# Mutating a nanobody against phosphoglycerate mutase 1

The target is 2,3-bisphosphoglycerate-dependent phosphoglycerate mutase 1.

Target sequence: MANLVIVRHGESVANQLKTYTGWSDVALTAKGRQQAHQVGRQIKDAGFQFSHVHTSLLKRAILTSYIVLEELDQLALPMTKSWRLNERHYGALRGLNKDTTRTIFGVHQVARWRRSYTALPPLLIRSSTARRYRLVPRKSRPRGESLAQATQRLLPYWQDQVVPGLLAGQDQLIVAHGSTLRALIKVIEQISDQAIDGVEVANGEALYYQFGTDLTVLKKGRLALGSETDEEKEN

Starting nanobody, numbered sequentially along the chain: EVQLVESGGGLVQPGGSLRLSCVGSGRIILIYAMGWYRQAPGQEPEFLARIKTSEDTDYADSVKGRFTISRDLAKSTVYLQMDYLKPEDTAVYYCNAELLLKGKEAWGQGTQVTVSS

Modelled complex:
Amino acid sequence: MANLVIVRHGESVANQLKTYTGWSDVALTAKGRQQAHQVGRQIKDAGFQFSHVHTSLLKRAILTSYIVLEELDQLALPMTKSWRLNERHYGALRGLNKDTTRTIFGVHQVARWRRSYTALPPLLIRSSTARRYRLVPRKSRPRGESLAQATQRLLPYWQDQVVPGLLAGQDQLIVAHGSTLRALIKVIEQISDQAIDGVEVANGEALYYQFGTDLTVLKKGRLALGSETDEEKEN
Amino acid sequence: EVQLVESGGGLVQPGGSLRLSCVGSGRIILIYAMGWYRQAPGQEPEFLARIKTSEDTDYADSVKGRFTISRDLAKSTVYLQMDYLKPEDTAVYYCNAELLLKGKEAWGQGTQVTVSS
């Protein structure tokens, strides 16, 4: 039996400005840092103890990880940073204001890019040349992704780096991004392509799964946000 | 648990091509690799091809260059493209899934491929 806790990073500057971010390496806001401290305290109060922490190559998720680990007094834990946990790549939509994009392309087209498991955003001309991706083969670096494609590059990391710990009875922490966590939730909970649009993960929100020795989900839940006590049970 | 359903089998002339499909359902998060085997009457099962979630592929020497395994994650589907088919390729073709749980697999019920004039 092992627990998985998944956390969406705190509010970023792009979230505050309502812009598509994807693989852009934007900072947390002051509110985003507060959210990271709060979710860290919620995880501590729930009594989770992790063997390993997994995050993306993007600073908003990495910094949220460190803030959570500081609240847990567990900064010494092994941490793995992987491009496979990066946010969904939004292609040519990156940096655009979401309200303006709806006005230009229409509410239905934007909803399709957001809602559809397989819809591909407009692609960039070339993939990233950032040094942080130097060990990622050029052909594997996306110019834009559907949610399905983000799931495809996420799954090898999940299977090779996270699942072994869960099968060994060791609790795992993942700190990542909205669409990336929705992709993982879809696979864990067997959510249909049509139902995935209804899955939401707020900035600084934590979800947990308790797995049996056969990776059956025995329990799941969301940790409370804000000032009130969470009445959802954790066991 | 994990269920696998094959399709695309049938009768084809020598030198022809077929594409087999295998659709996975159920607890597909458990699937580490998917592959194809075949069995002719009175013969031992023969491994043909395998594709991991990482997209690494492995082929039996007997089918290298003629068979191609691929997948579509969005449809939870694995394909076997079979080219230059010979009468010796006549068999029941089975889809297999290797699971993350030690020693666990899932099998489809098979689809008949017949290569005959």

All structures and binding outcomes described here are computed predictions, not measurements.

## 1. R27V/I31L/T53R

With R27V/I31L/T53R, predicted binding is greatly reduced, and the starting design remains the running best. In that design, binder R27 in CDR1 hydrogen-bonds to target T216 and to the backbone of target D214 and L215. The binder's I31 backbone and CDR2 residue T53 both hydrogen-bond to target Q159, and T53 also rests against target L155, P156 and Q159.

The variant cannot be placed reliably on the target, so its contacts are unknown. Valine lacks arginine's side-chain hydrogen-bond donors, and arginine may crowd position 53, but neither effect is isolated.

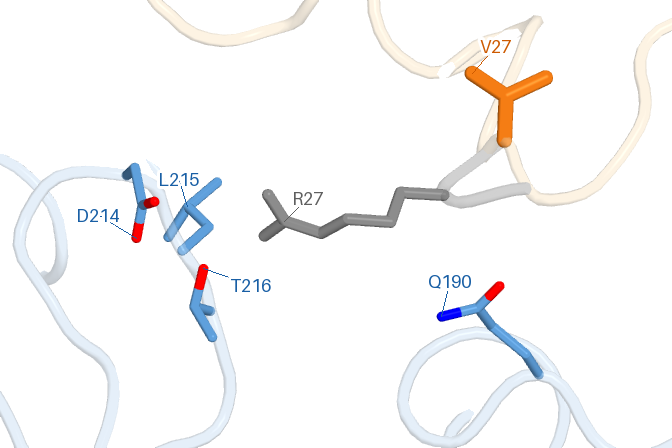
R27V, overlaid on the earlier design's pose, near target Q190, D214, L215 and T216, with the old side chain gray, the new one orange and target residues blue. These views use one predicted model apiece and draw its polar contacts as dashes; the text counts only contacts that most of the models share.

## 2. R27H/I29M/L101R

R27H/I29M/L101R is expected to be a much weaker binder and is dropped. In the running best, binder I29 lies against the hydrophobic target residues W158, V187 and I188, while binder L101 in CDR3 touches target D214. No dependable complex emerges for the variant. Histidine may be too short to replace arginine, and flexible methionine may fit less snugly than isoleucine. Adding a positive charge near target D214 does not rescue the combination.

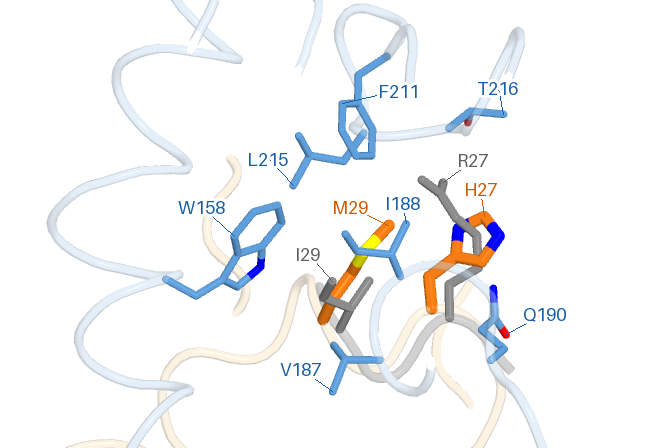
I29M and R27H, with target residues including W158, V187, I188 and L215.

## 3. R27Q/Y32R/L100S

Predicted binding is sharply reduced by R27Q/Y32R/L100S, so the running best stands. Before mutation, binder L100 packs against target Q159, V163 and L215, whereas binder Y32 only grazes target Q159 and D160. The variant's position is uncertain. Small, polar serine probably cannot cover the surface that leucine does, and glutamine lacks the reach and charge of binder R27.

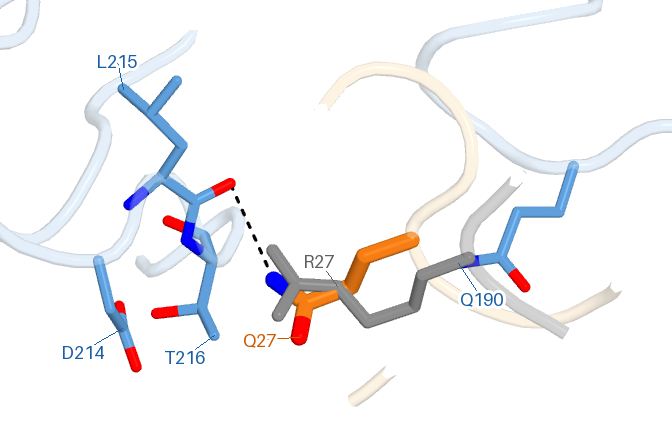
R27Q beside target Q190, D214, L215 and T216.

## 4. G26Q/I31T/E55L

The G26Q/I31T/E55L variant is expected to bind far more weakly and is set aside. In the running best, binder G26 brushes target Q190, binder I31 bonds to target Q159 through its backbone, and binder E55 has no lasting contact. These contacts do not explain why the variant has no reliable pose. Replacing glycine or making position 31 polar might alter the shape of CDR1.

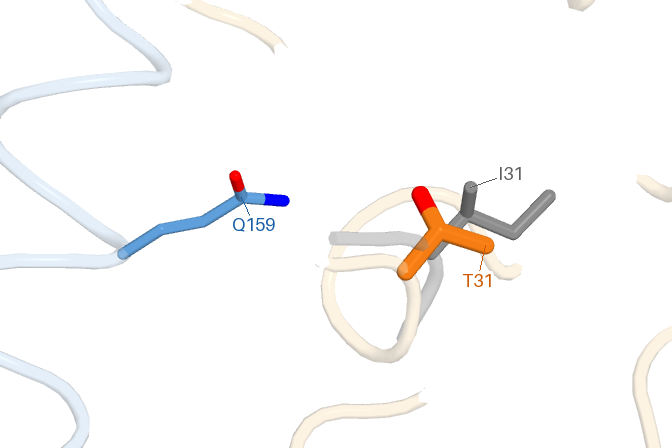
I31T beside target Q159.

## 5. T53S/D58K

With T53S/D58K, predicted binding is greatly improved, and this variant becomes the running best. Serine keeps threonine's hydroxyl but lacks its methyl group. Binder S53 still hydrogen-bonds to target Q159, while its packing narrows to target P156. Binder position 58 makes no steady contact before or after.

New hydrogen bonds appear in CDR1, from the binder's I28 backbone to target Q190 and from binder Y32 to target D160. The smaller residue may let the nanobody settle better against the target helix, although the charge reversal at position 58 could also contribute.

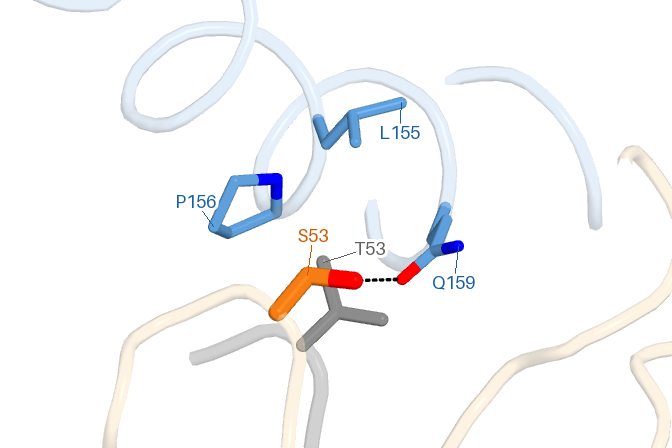
T53S beside target L155, P156 and Q159.

## 6. R27I/I28T

R27I/I28T greatly reduces predicted binding and is not kept. In the running best, binder R27 forms a salt bridge with target D214 alongside its hydrogen bonds, and an isoleucine side chain can supply neither. Binder I28 reaches target Q190 through its backbone, which threonine could in principle also do. Losing arginine is thus the likelier cause, though the variant gives no trustworthy structure to check.

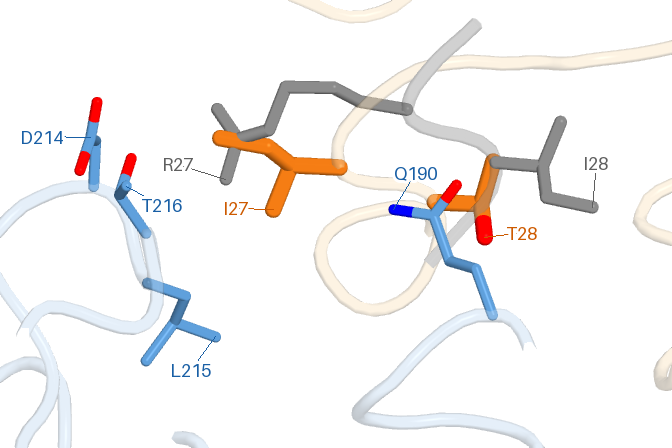
R27I and I28T near target Q190, D214, L215 and T216.

## 7. I28L/Y32N/L100A

A much weaker binder is expected from I28L/Y32N/L100A, leaving the running best in place. There, binder Y32 lies against target Q159 and hydrogen-bonds to target D160. The variant has no convincing placement. Asparagine may be too short to do both jobs, and alanine would remove most of binder L100's packing against target Q159, V163 and L215.

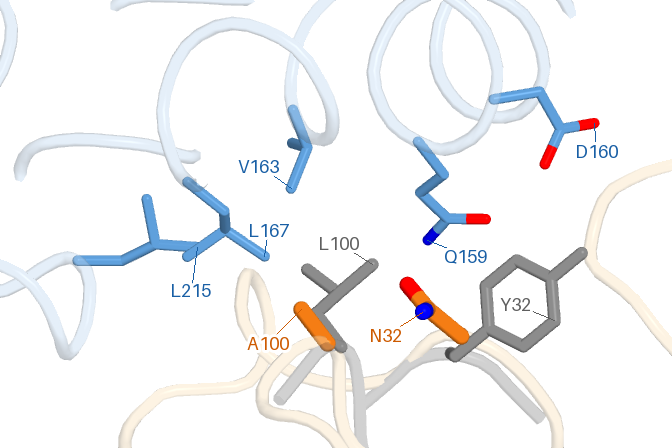
L100A and Y32N near target Q159, D160, V163, L167 and L215.

## 8. T57A/E105N

Predicted binding is reduced for T57A/E105N, and the pair is not adopted. Neither binder position 57 in CDR2 nor 105 in CDR3 touches the target consistently, with either the old or the new side chain. The contacts leave this result unexplained.

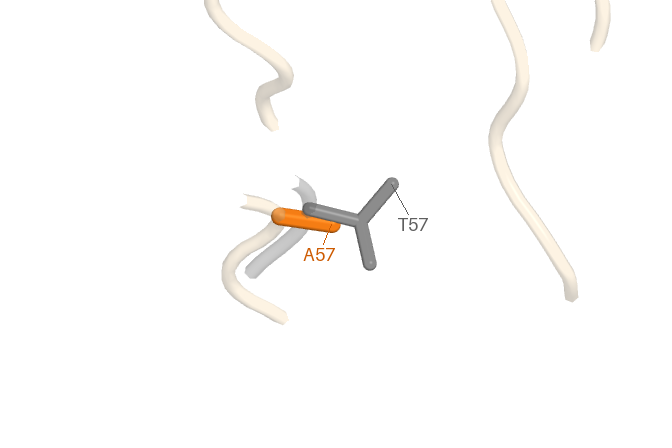
T57A, with no target residue near enough to be drawn.

## 9. I28M/Y32N

I28M/Y32N is expected to be a far weaker binder, so the running best is retained. Its placement is unresolved, and so is the fate of the backbone bond from binder position 28 to target Q190. Binder L100 is intact this time, which adds suspicion that tyrosine's contacts with target Q159 and D160 matter. However, both variants containing Y32N also change position 28.

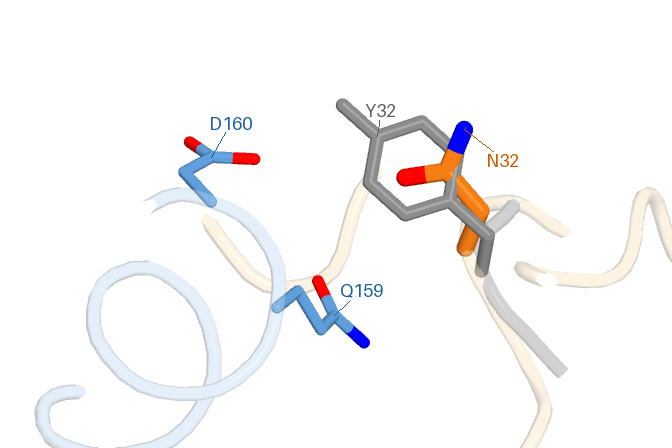
Y32N beside target Q159 and D160.

## 10. R27T/S53R

For R27T/S53R, predicted binding is strongly reduced, and both mutations are discarded. No reliable complex is modelled. Threonine probably cannot span the distance from binder position 27 to the target loop at D214–T216. At binder position 53, arginine may be too bulky for the spot where serine meets target P156 and Q159. Variant 1 similarly paired these changes, so their effects remain entangled.

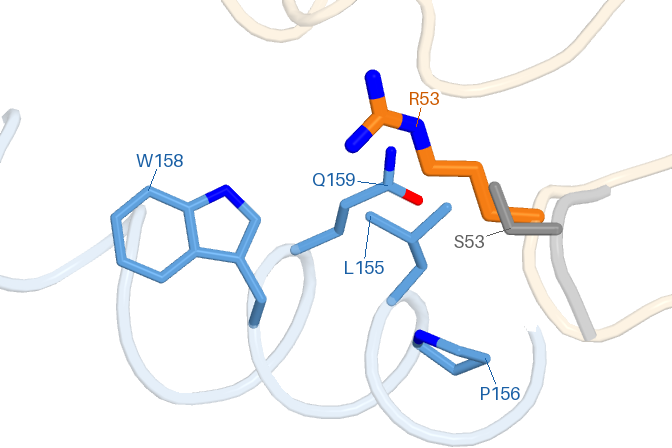
S53R, overlaid on the earlier design's pose, near target L155, P156, W158 and Q159.

## 11. I31L/E55L/T57A

I31L/E55L/T57A is expected to be a stronger binder and becomes the running best, retaining T53S/D58K. Binder L31 keeps the backbone hydrogen bond to target Q159, and binder positions 55 and 57 still lack steady contacts. Nearby, binder I28 gains packing against target Q190, perhaps through a small adjustment of CDR1.

No single mutation can take the credit. Each has already appeared in a variant with reduced predicted binding, so a poor combination does not rule out its members.

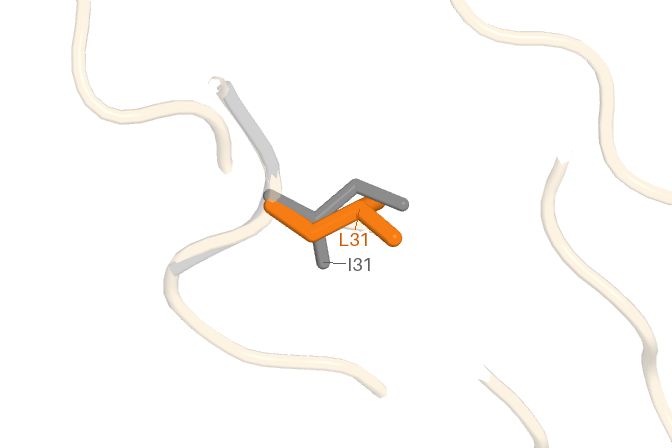
I31L, with no target residue close enough to show.

## 12. L31I/L101P/E105D

Predicted binding is greatly reduced with L31I/L101P/E105D, which is not carried forward. Binder position 31 keeps its backbone bond, position 105 stays out of steady contact, and proline at 101 touches target L167 where leucine touched target D214.

Binder I29 gains packing against target V187, but binder G26 and I28 lose their backbone bonds to target Q190, and I28 loses its packing there. This fits a role for leucine 31 in positioning CDR1, although proline could also shift the interface by constraining CDR3.

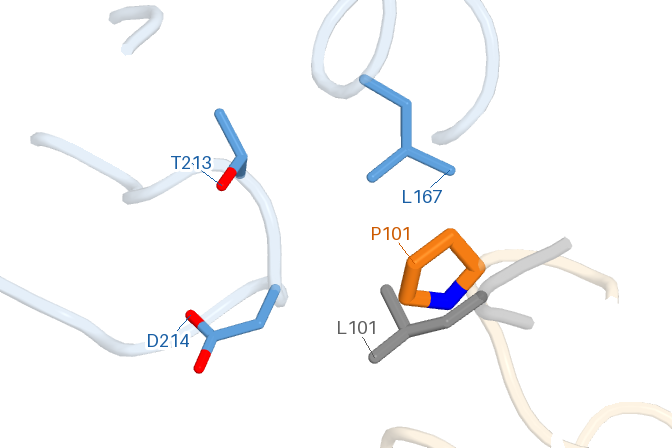
L101P near target L167, T213 and D214.

## 13. L100M/L101G

L100M/L101G is expected to bind much more weakly and is rejected. In the running best, binder L100 sits against target Q159 and V163, and binder L101 against target D214. The variant finds no dependable pose. Glycine removes a side chain and loosens the backbone, while methionine changes the hydrophobic shape, so together they may undermine CDR3 packing.

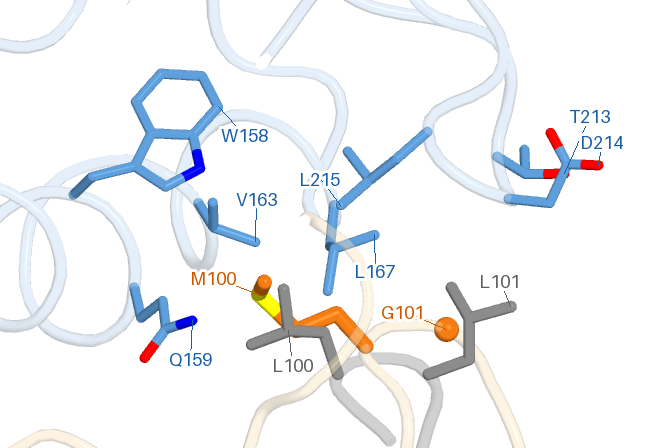
L100M and L101G, with target residues including Q159, V163, D214 and L215.

## 14. I28L/Y32R/S53G

With I28L/Y32R/S53G, predicted binding is sharply reduced, and the running best holds. Binder L28 keeps the backbone bond to target Q190 but loses the packing. Binder R32 trades tyrosine's contacts for a salt bridge to target D160, which also pairs with binder K52. Binder G53 gives up serine's packing against target L155 and its bond to target Q159.

Binder G26, S54 and L73 also lose contacts with target Q190, P156 and L155, respectively. The new charge pairs apparently cannot offset this wider loss of fit.

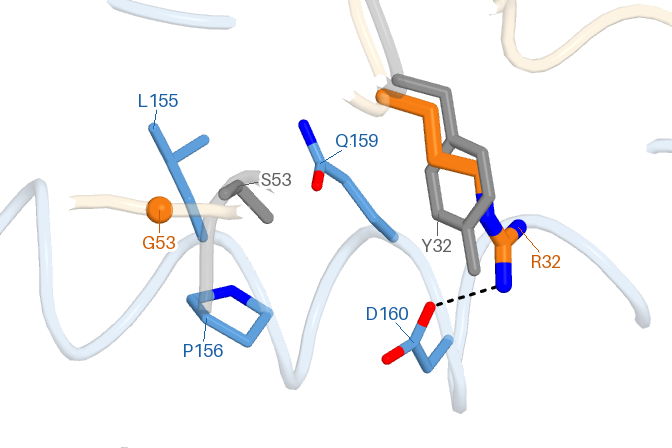
Y32R and S53G near target L155, P156, Q159 and D160.

## What the predictions favor

The best design overall is variant 11, which carries I31L/T53S/E55L/T57A/D58K and is expected to be a much stronger binder than the start.

Final sequence: EVQLVESGGGLVQPGGSLRLSCVGSGRIILLYAMGWYRQAPGQEPEFLARIKSSLDAKYADSVKGRFTISRDLAKSTVYLQMDYLKPEDTAVYYCNAELLLKGKEAWGQGTQVTVSS

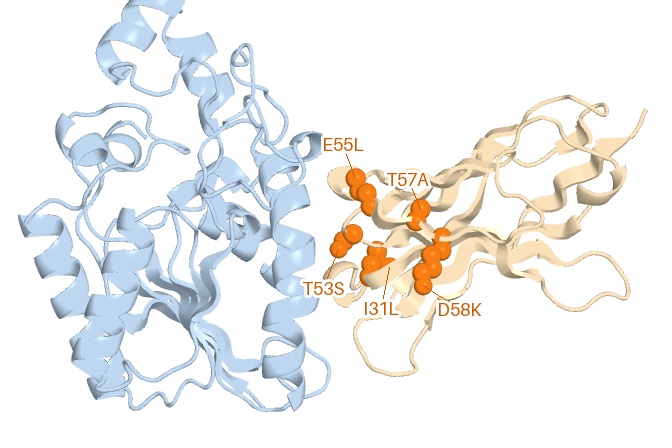
The final complex, with the target pale blue, the binder pale orange and side chains that differ from the start as orange spheres.

CDR1 carries much of the modelled interface. The predictions favor arginine at binder position 27, donating hydrogen bonds to the backbone of target D214 and L215. Hydrophobic binder I29 and L30 cover the patch at target I188 and L215. The backbones of binder G26 and I28 hold target Q190, and that of binder L31 holds target Q159, so loop shape probably matters too.

Along the target's helical surface, the favored binder has tyrosine at 32 for target Q159 and D160, and a small hydroxyl-bearing serine at 53 for target L155 and Q159. Binder leucines complete the packing: L73 against target Q152 and L155, L100 against target Q159 and V163, and L101 against the target loop at D214.

The predictions argue against replacing binder R27 or Y32, putting arginine or glycine at 53, disturbing the leucines at 100 and 101, or trading close packing for salt bridges. Because every variant combines mutations, these preferences for individual positions remain inferences.